Side-chain substitutions in a nanobody designed against bacterial phosphoribosyl-AMP cyclohydrolase

The target was bacterial phosphoribosyl-AMP cyclohydrolase, an enzyme of histidine biosynthesis, modelled with the sequence: MDEQRDTTDRFLPRFDAAGLVTAIVVDADTQALLMVAHMNADAIEATRATGQAHFWSRSRSALWRKGETSGNGLTLVEMRVDCDQDALLLRVKPAGPACHTGRRSCFYRRVEADGGLTFLADDAQG

The binder was a nanobody, which began as: QVQLQESGGGLVQPGGSLRLSCAASGFTDDGYYFRWYRQAPGEEREFVAFISSSGNITNYADSVKGRFTISRDNGKNTLYLQMNSLKPEDTAVYFCVAANLSLPPSWGQGTQVTVSS

Predicted structure:
């Protein structure tokens, strides 16, 4: 019998059929949404043990540490879990751009009513 | 109640090697992952190495990368730290730490490593 995940004070992540939870990543200082990724148990363990965000890449079927090659790592400030414990909120200090495109956030395009995309300024000055 | 006991510390000359062991017992759950930490006199505890519960993922502090290797023996519930090319700055008390996602970590009492000429 599963414990009631929304009432317990224990961290009991609820992994999906692929062994993953959703990870939502925000800048701890600005609250800007930076990216969404996935974590398996190994990624959560590594993130908590090192203080550096680790994720599971669905496309590569591999664990990766954000910024391992670029130096644009994400230092964990706080990890929160949602009510039924199937998603995590990672509040981080980014060392540089969080997106591989060089942008601060991976959410740099707005979906328009006509189905097109509009590129947004990445915290641009006027 | 998880109990951890480190061993294998000692005095060694610069450039030498030591292998630390951590015997673990008292596991009531699955999914334990392990770390080594160290603490020099007057300093805060410093992360050294990590191994995931699956054994598939390891991480190291930059100061020891390439010189230290963490491993575990599934059959003996024993964690190891192989330390090669030791330097005087590696002198510290070394602690093994066991944790799982749901429970607070358990710490061993530590073993002294001294690297001096």
């Amino acid at each position: 019998m599963d414990e009631q995940r929304d009432t317990t004070d224990r961290f009991l992540p609820r992994f999906d059929a692929a062994g993953l939870v959703t990870a939502i990543v925000v800048d701890a200082d600005t609250q800007a949404l930076l990216m969404v990724a996935h974590m398996n148990a190994d990624a959560i363990e590594a993130t908590r043990a090192t203080g550096q965000a680790h994720f599971w890449s669905r496309s590569r079927s591999a664990l990766w540490r954000k910024g391992e090659t670029s130096g644009n790592g994400l230092t964990l400030v706080e990890m929160r879990v949602d009510c039924d414990q199937d998603a995590l909120l990672l509040r981080v200090k980014p060392a540089g751009p969080a997106c591989h495109t060089g942008r601060r956030s991976c959410f740099y395009r707005r979906v328009e009513a006509d189905g097109g995309l509009t590129f947004l300024a990445d915290d641009a000055q006027g | 109640q998880v109990q951890l006991q480190e061993s294998g510390g000692g005095l060694v000359q610069p450039g030498g090697s030591l292998r630390l062991s951590c015997a673990a017992s008292g596991f009531t759950d699955d999914g334990y992952y392990f770390r080594w930490y160290r603490q020099a006199p007057g300093e805060e505890r410093e992360f050294v190495a990590f191994i995931s519960s699956s054994g598939n993922i390891t991480n190291y502090a930059d100061s020891v990368k390439g010189r230290f290797t963490i491993s575990r023996d599934n059959g003996k519930n024993t964690l190891y730290l192989q330390m090669n090319s030791l330097k005087p700055e590696d002198t510290a008390v070394y602690f093994c730490v066991a944790a799982n996602l749901s429970l607070p970590p358990s710490w061993g009492q530590g073993t002294q490593v001294t690297v001096s000429s």

Residues are numbered sequentially along each chain, not by an antibody scheme. The site centred on a target helix running from A41 to T50, which presented acidic D42 and E45 beside small A46 and A49. It was flanked by the target's H54 and L63 in strands and F11 in a loop. All structures and binding effects described here were computed, and however reasonable they seem, none was measured. Each candidate was made from the best design so far, the current lead, and compared with it.

The first candidate carried S53T in CDR2, where the serine hydrogen-bonded to target E45 through both backbone and side chain. The substitution was predicted to impair binding. No reliable complex emerged, but the added methyl group may have crowded the loop.

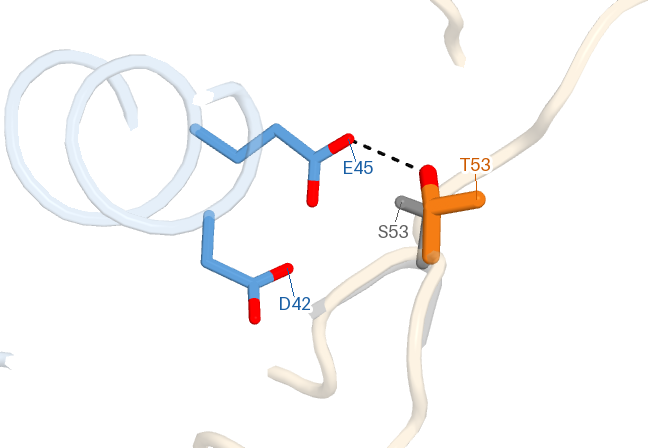
Binder substitution S53T, with the old side chain in gray, the new one in orange, and target D42 and E45 in blue. In every panel, a dashed line is a polar contact in that particular model; the text counts only contacts that most of the models share.

N56V replaced a CDR2 asparagine that had no consistent contact with the target. It was predicted to be harmless, though without benefit, and was not kept. The valine only grazed target D42, suggesting a position at the rim of the interface.

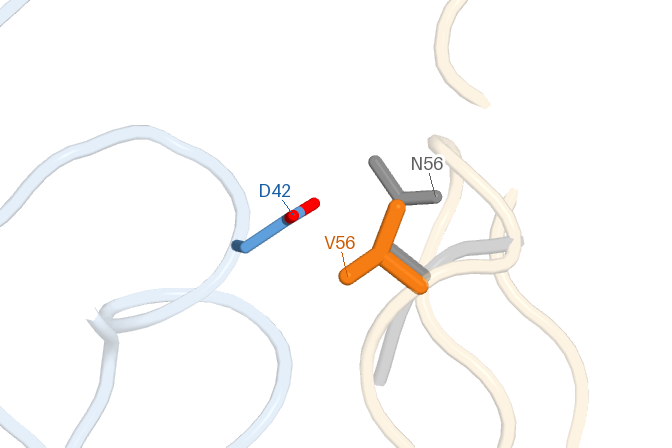
Binder substitution N56V with target D42.

The next candidate combined R35K in CDR1 with L101Y and S102Y in CDR3. Binder R35 had rested against target A49, and binder S102 had hydrogen-bonded to the backbone of target F11. Binder L101 had lain against target F11, I44 and E45, its backbone bonding to R48. Together the substitutions were predicted to be very harmful. The binder could not be placed with confidence. Two tyrosines may have been too bulky, but no one change could be blamed.

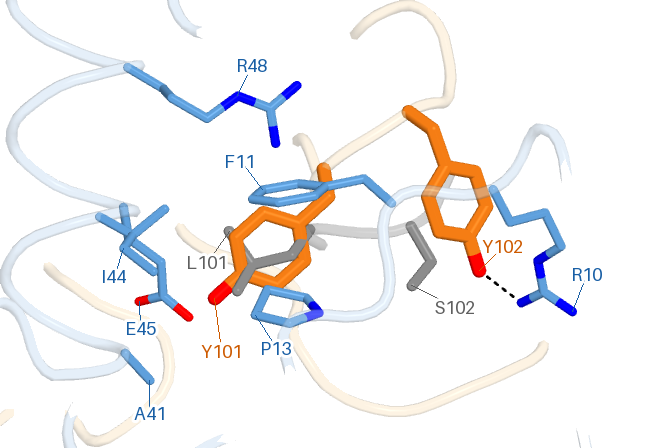
Binder substitutions L101Y and S102Y with target residues including F11, I44, E45 and R48.

S102D altered only the serine that bonded to the backbone of target F11. It was predicted to impair binding severely, and gave no dependable pose. Aspartate normally cannot donate a hydrogen bond as serine does, and its charge may have been unwelcome near a backbone carbonyl.

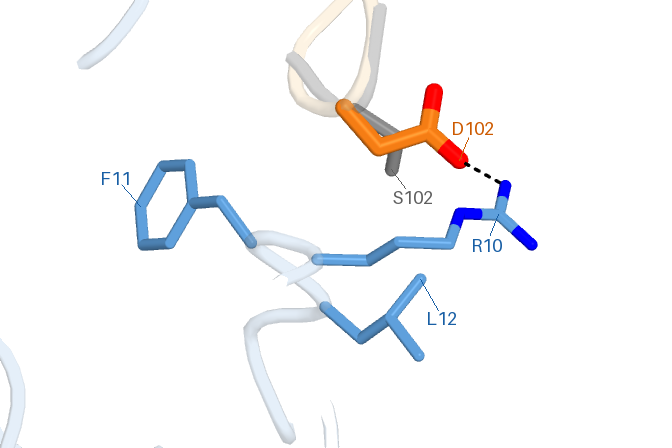
Binder substitution S102D with target R10, F11 and L12.

In CDR1, Y33W exchanged the tyrosine lying against target E45 for tryptophan. This was predicted to be very harmful. The complex was poorly defined, so crowding by the larger ring remained a conjecture.

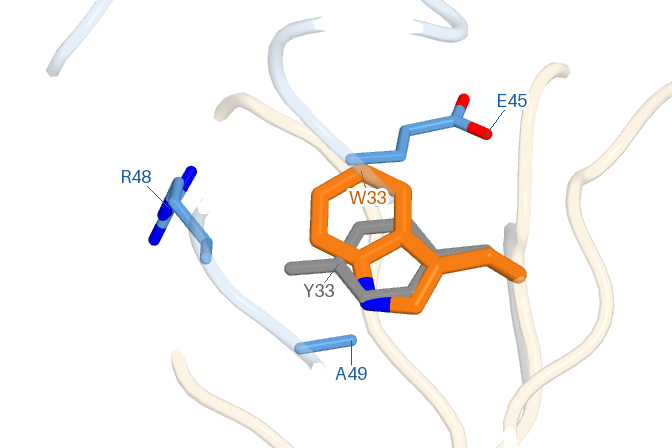
Binder substitution Y33W with target E45, R48 and A49.

Y33F removed just the hydroxyl from the same tyrosine beside target E45. The change was predicted to impair binding, though less than tryptophan, and again left the pose uncertain. A polar group may suit this acidic surface, but the starting contacts showed no bond from the hydroxyl to explain the loss.

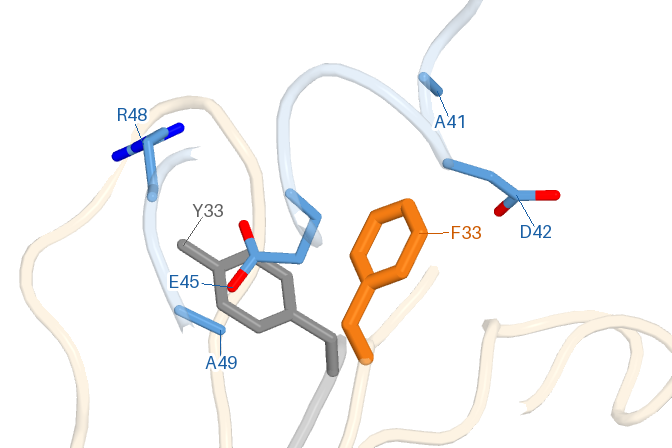
Binder substitution Y33F with target residues including D42, E45 and A49.

S52N changed a CDR2 serine that touched and hydrogen-bonded to target D42. It was predicted to improve binding greatly, and this candidate became the current lead. Asparagine kept both interactions, while binder Y33 now lay against target D42 and bonded to its side chain and backbone. Binder S53 and S54 lost their bonds to target E45 and D42, respectively. The longer amide probably let the loops settle more favorably around the aspartate.

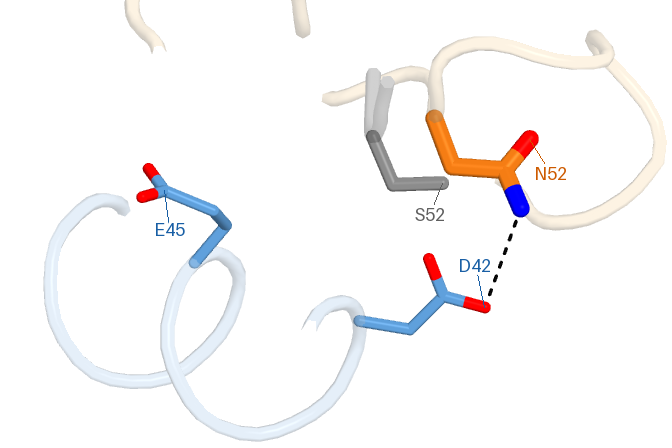
Binder substitution S52N with target D42 and E45.

Y33W was then tried in this background, where the tyrosine bonded to target D42 and touched both D42 and E45. Once more it was predicted to impair binding severely. No trustworthy pose was obtained; tryptophan is larger and lacks the hydroxyl, so it probably could not take the tyrosine's place.

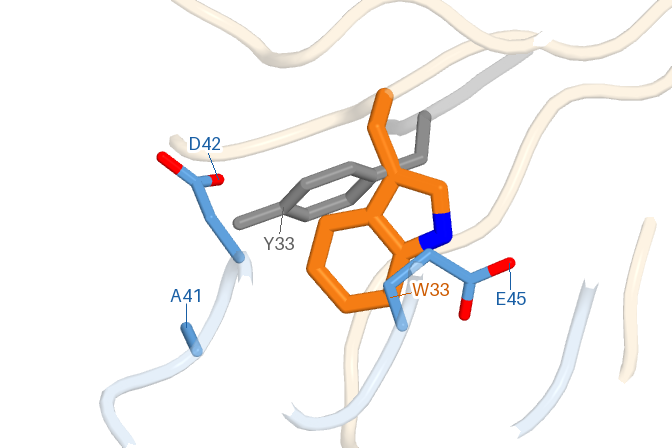
Binder substitution Y33W with target A41, D42 and E45.

N52E replaced the new asparagine and its hydrogen bond to target D42. The substitution was predicted to be very harmful. Glutamate scarcely reached the aspartate, plausibly because the like charges repelled. Although binder Y33 gained a bond to the backbone of target A41, binder F50 lost contact with target A49, and binder L101 lost its contact with target F15 and its backbone bond to E45.

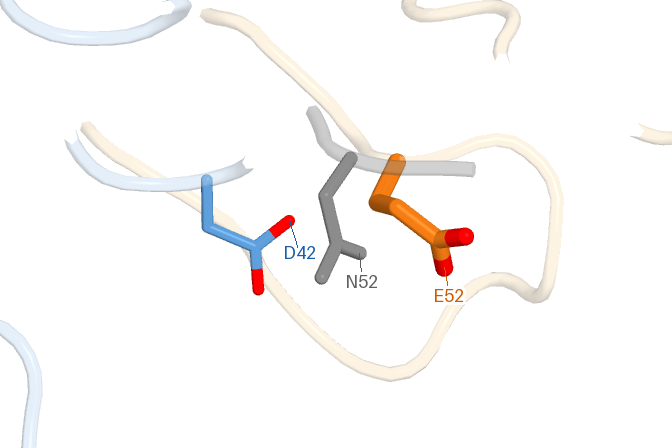
Binder substitution N52E with target D42.

In CDR3, N100Q lengthened a residue whose backbone hydrogen-bonded to target R48. It was predicted to be helpful and was carried forward with S52N. Glutamine only brushed target E45 and R48, so the contacts did not account for the gain.

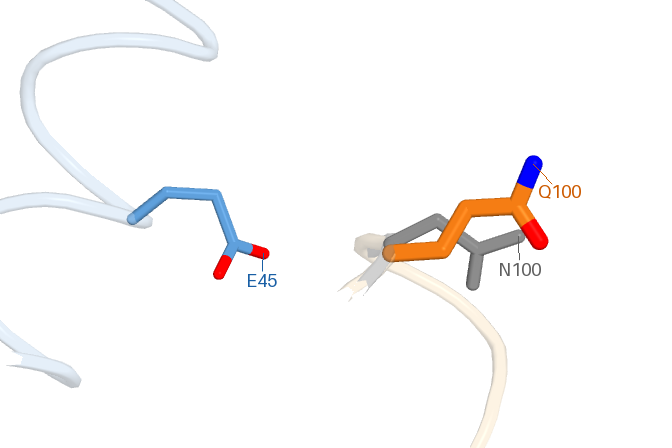
Binder substitution N100Q with target E45.

Another candidate combined Y33S, N52R and L101F. Binder Y33 and N52 had both bonded to target D42, while the leucine had nestled against target F15, I44 and E45, its backbone bonding to E45 and R48. The set was predicted to impair binding greatly. No convincing complex formed, perhaps because the hold on the aspartate and the leucine's fit were disturbed at once.

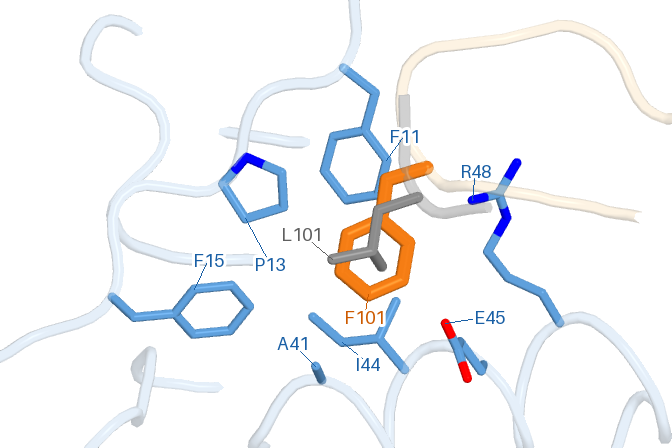
Binder substitution L101F with target residues including F15, I44, E45 and R48.

D30S, Y33N and I57Y were also made together. Binder D30, in CDR1, had no regular partner; binder Y33 engaged target D42 and E45; and binder I57, in CDR2, lay against target D42 and L63. The combination was predicted to improve binding and became the current lead. Binder S30 still made no lasting contact, but binder N33 touched and hydrogen-bonded to target E45. Binder Y57 lay against target H54 and L63 and bonded to the histidine, a bond that binder N59 gave up. The backbone bond from binder L101 to target E45 was also lost. The new polar contacts and aromatic packing may have outweighed these losses, though no substitution was tested alone.

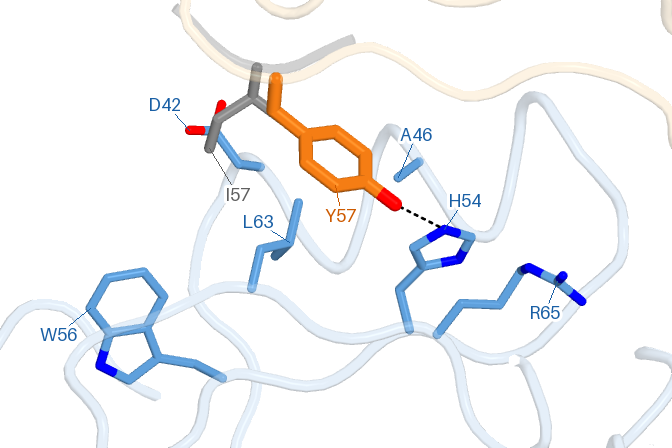
Binder substitution I57Y with target residues including D42, H54, W56 and L63.

F50I replaced the CDR2 phenylalanine covering target E45, A46 and A49. It was predicted to be very harmful. Isoleucine made only glancing contact with these residues, although binder N59 regained its bond to target H54. Alanines leave a shallow face on a helix, which a broad ring probably covers better than a shorter, branched chain.

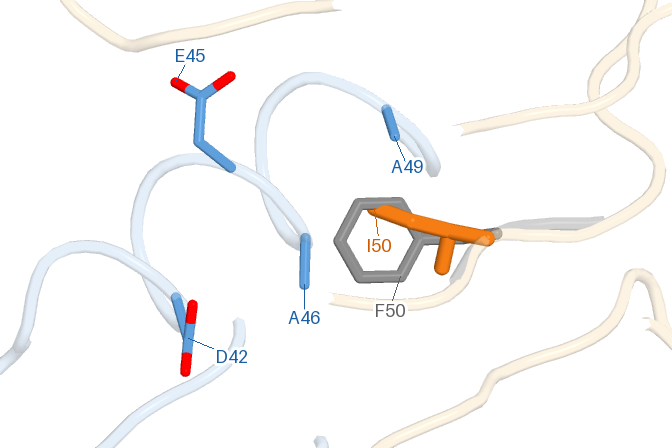
Binder substitution F50I with target D42, E45, A46 and A49.

The following candidate carried R35P, S53Q and L101F. In the current lead, binder R35 formed a salt bridge with target E45 and touched A49, binder S53 grazed target D42, and binder L101 sat among target F15, A41, I44 and E45. These changes were predicted to impair binding severely. Proline kept the alanine contact but lost the salt bridge, and glutamine remained marginal. Phenylalanine additionally reached target F11 and P13 but lacked the leucine's backbone bond to target R48. The wider contact apparently did not offset the lost polar interactions or possible strain from proline.

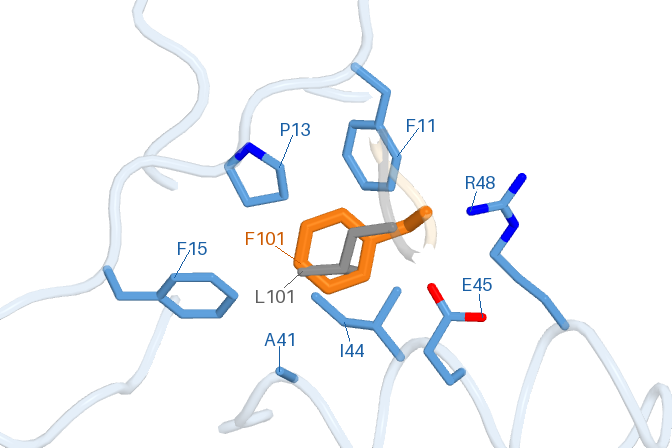
Binder substitution L101F with target residues including F11, P13, F15 and I44.

R35S changed only the arginine that paired with target E45 and leaned on A49. On its own, it was predicted to be very harmful. Serine made no salt bridge and hardly met the alanine, although binder L101 recovered a backbone bond to target E45. Arginine's charge and reach probably both mattered.

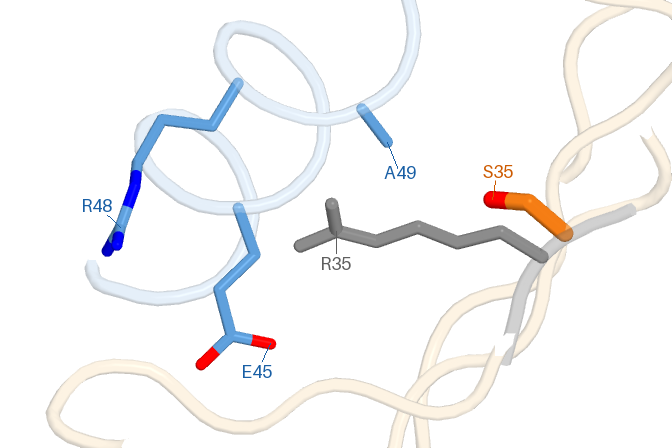
Binder substitution R35S with target E45, R48 and A49.

Q100R put a positive charge in place of the CDR3 glutamine that brushed target E45 and R48. It was predicted to leave binding essentially unchanged and was not adopted. Arginine only skimmed the glutamate and formed no salt bridge, which may explain why its charge added nothing.

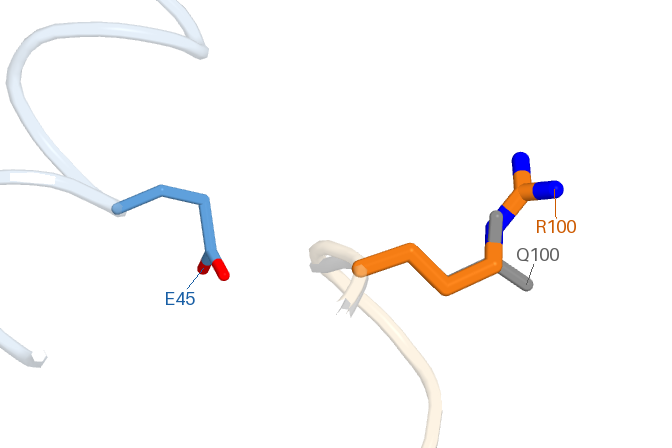
Binder substitution Q100R with target E45.

Q100K offered lysine for the same glutamine at the edge of target E45 and R48. This was predicted to be harmless but no better, so the current lead stood. Lysine likewise made only slight contact with the glutamate, suggesting that several long polar side chains were about equally acceptable here.

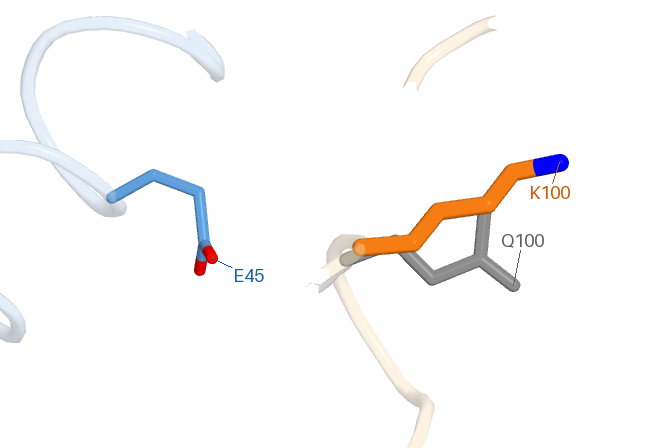
Binder substitution Q100K with target E45.

The best design overall carried D30S, Y33N, S52N, I57Y and N100Q. Its interface was modelled confidently, and it was predicted to bind far better than the starting nanobody. Its sequence was: QVQLQESGGGLVQPGGSLRLSCAASGFTDSGYNFRWYRQAPGEEREFVAFINSSGNYTNYADSVKGRFTISRDNGKNTLYLQMNSLKPEDTAVYFCVAAQLSLPPSWGQGTQVTVSS

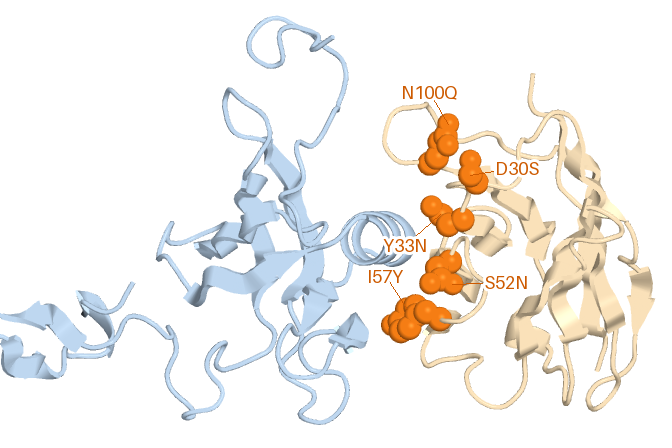
The whole final complex, with the target in pale blue, the binder in pale orange, and side chains that differ from the start as orange spheres.

Taken together, the predictions favored a binder that met the acidic side of the target helix with hydrogen-bond donors and a well-placed positive charge. Binder N52 against target D42 gave the clearest single gain, and binder R35 and N33 served target E45. The helix's alanine face favored the aromatic ring of binder F50. On the flanks, binder Y57 met target H54 and L63, binder L101 supplied nonpolar packing near target F15 and I44, and binder S102 bonded to the backbone of target F11, although binder N33, Y57 and L101 were never assessed in isolation. In the final model, framework residues Y37, F47 and N59 also covered the helix end at target A49 and T50, and binder K65 paired with target E68.

The predictions argued against acidic residues at binder positions 52 and 102, isoleucine at 50, serine at 35, threonine at 53, and tryptophan or phenylalanine at 33. At binder position 100 they preferred glutamine to asparagine, and a positive charge there brought no further advantage.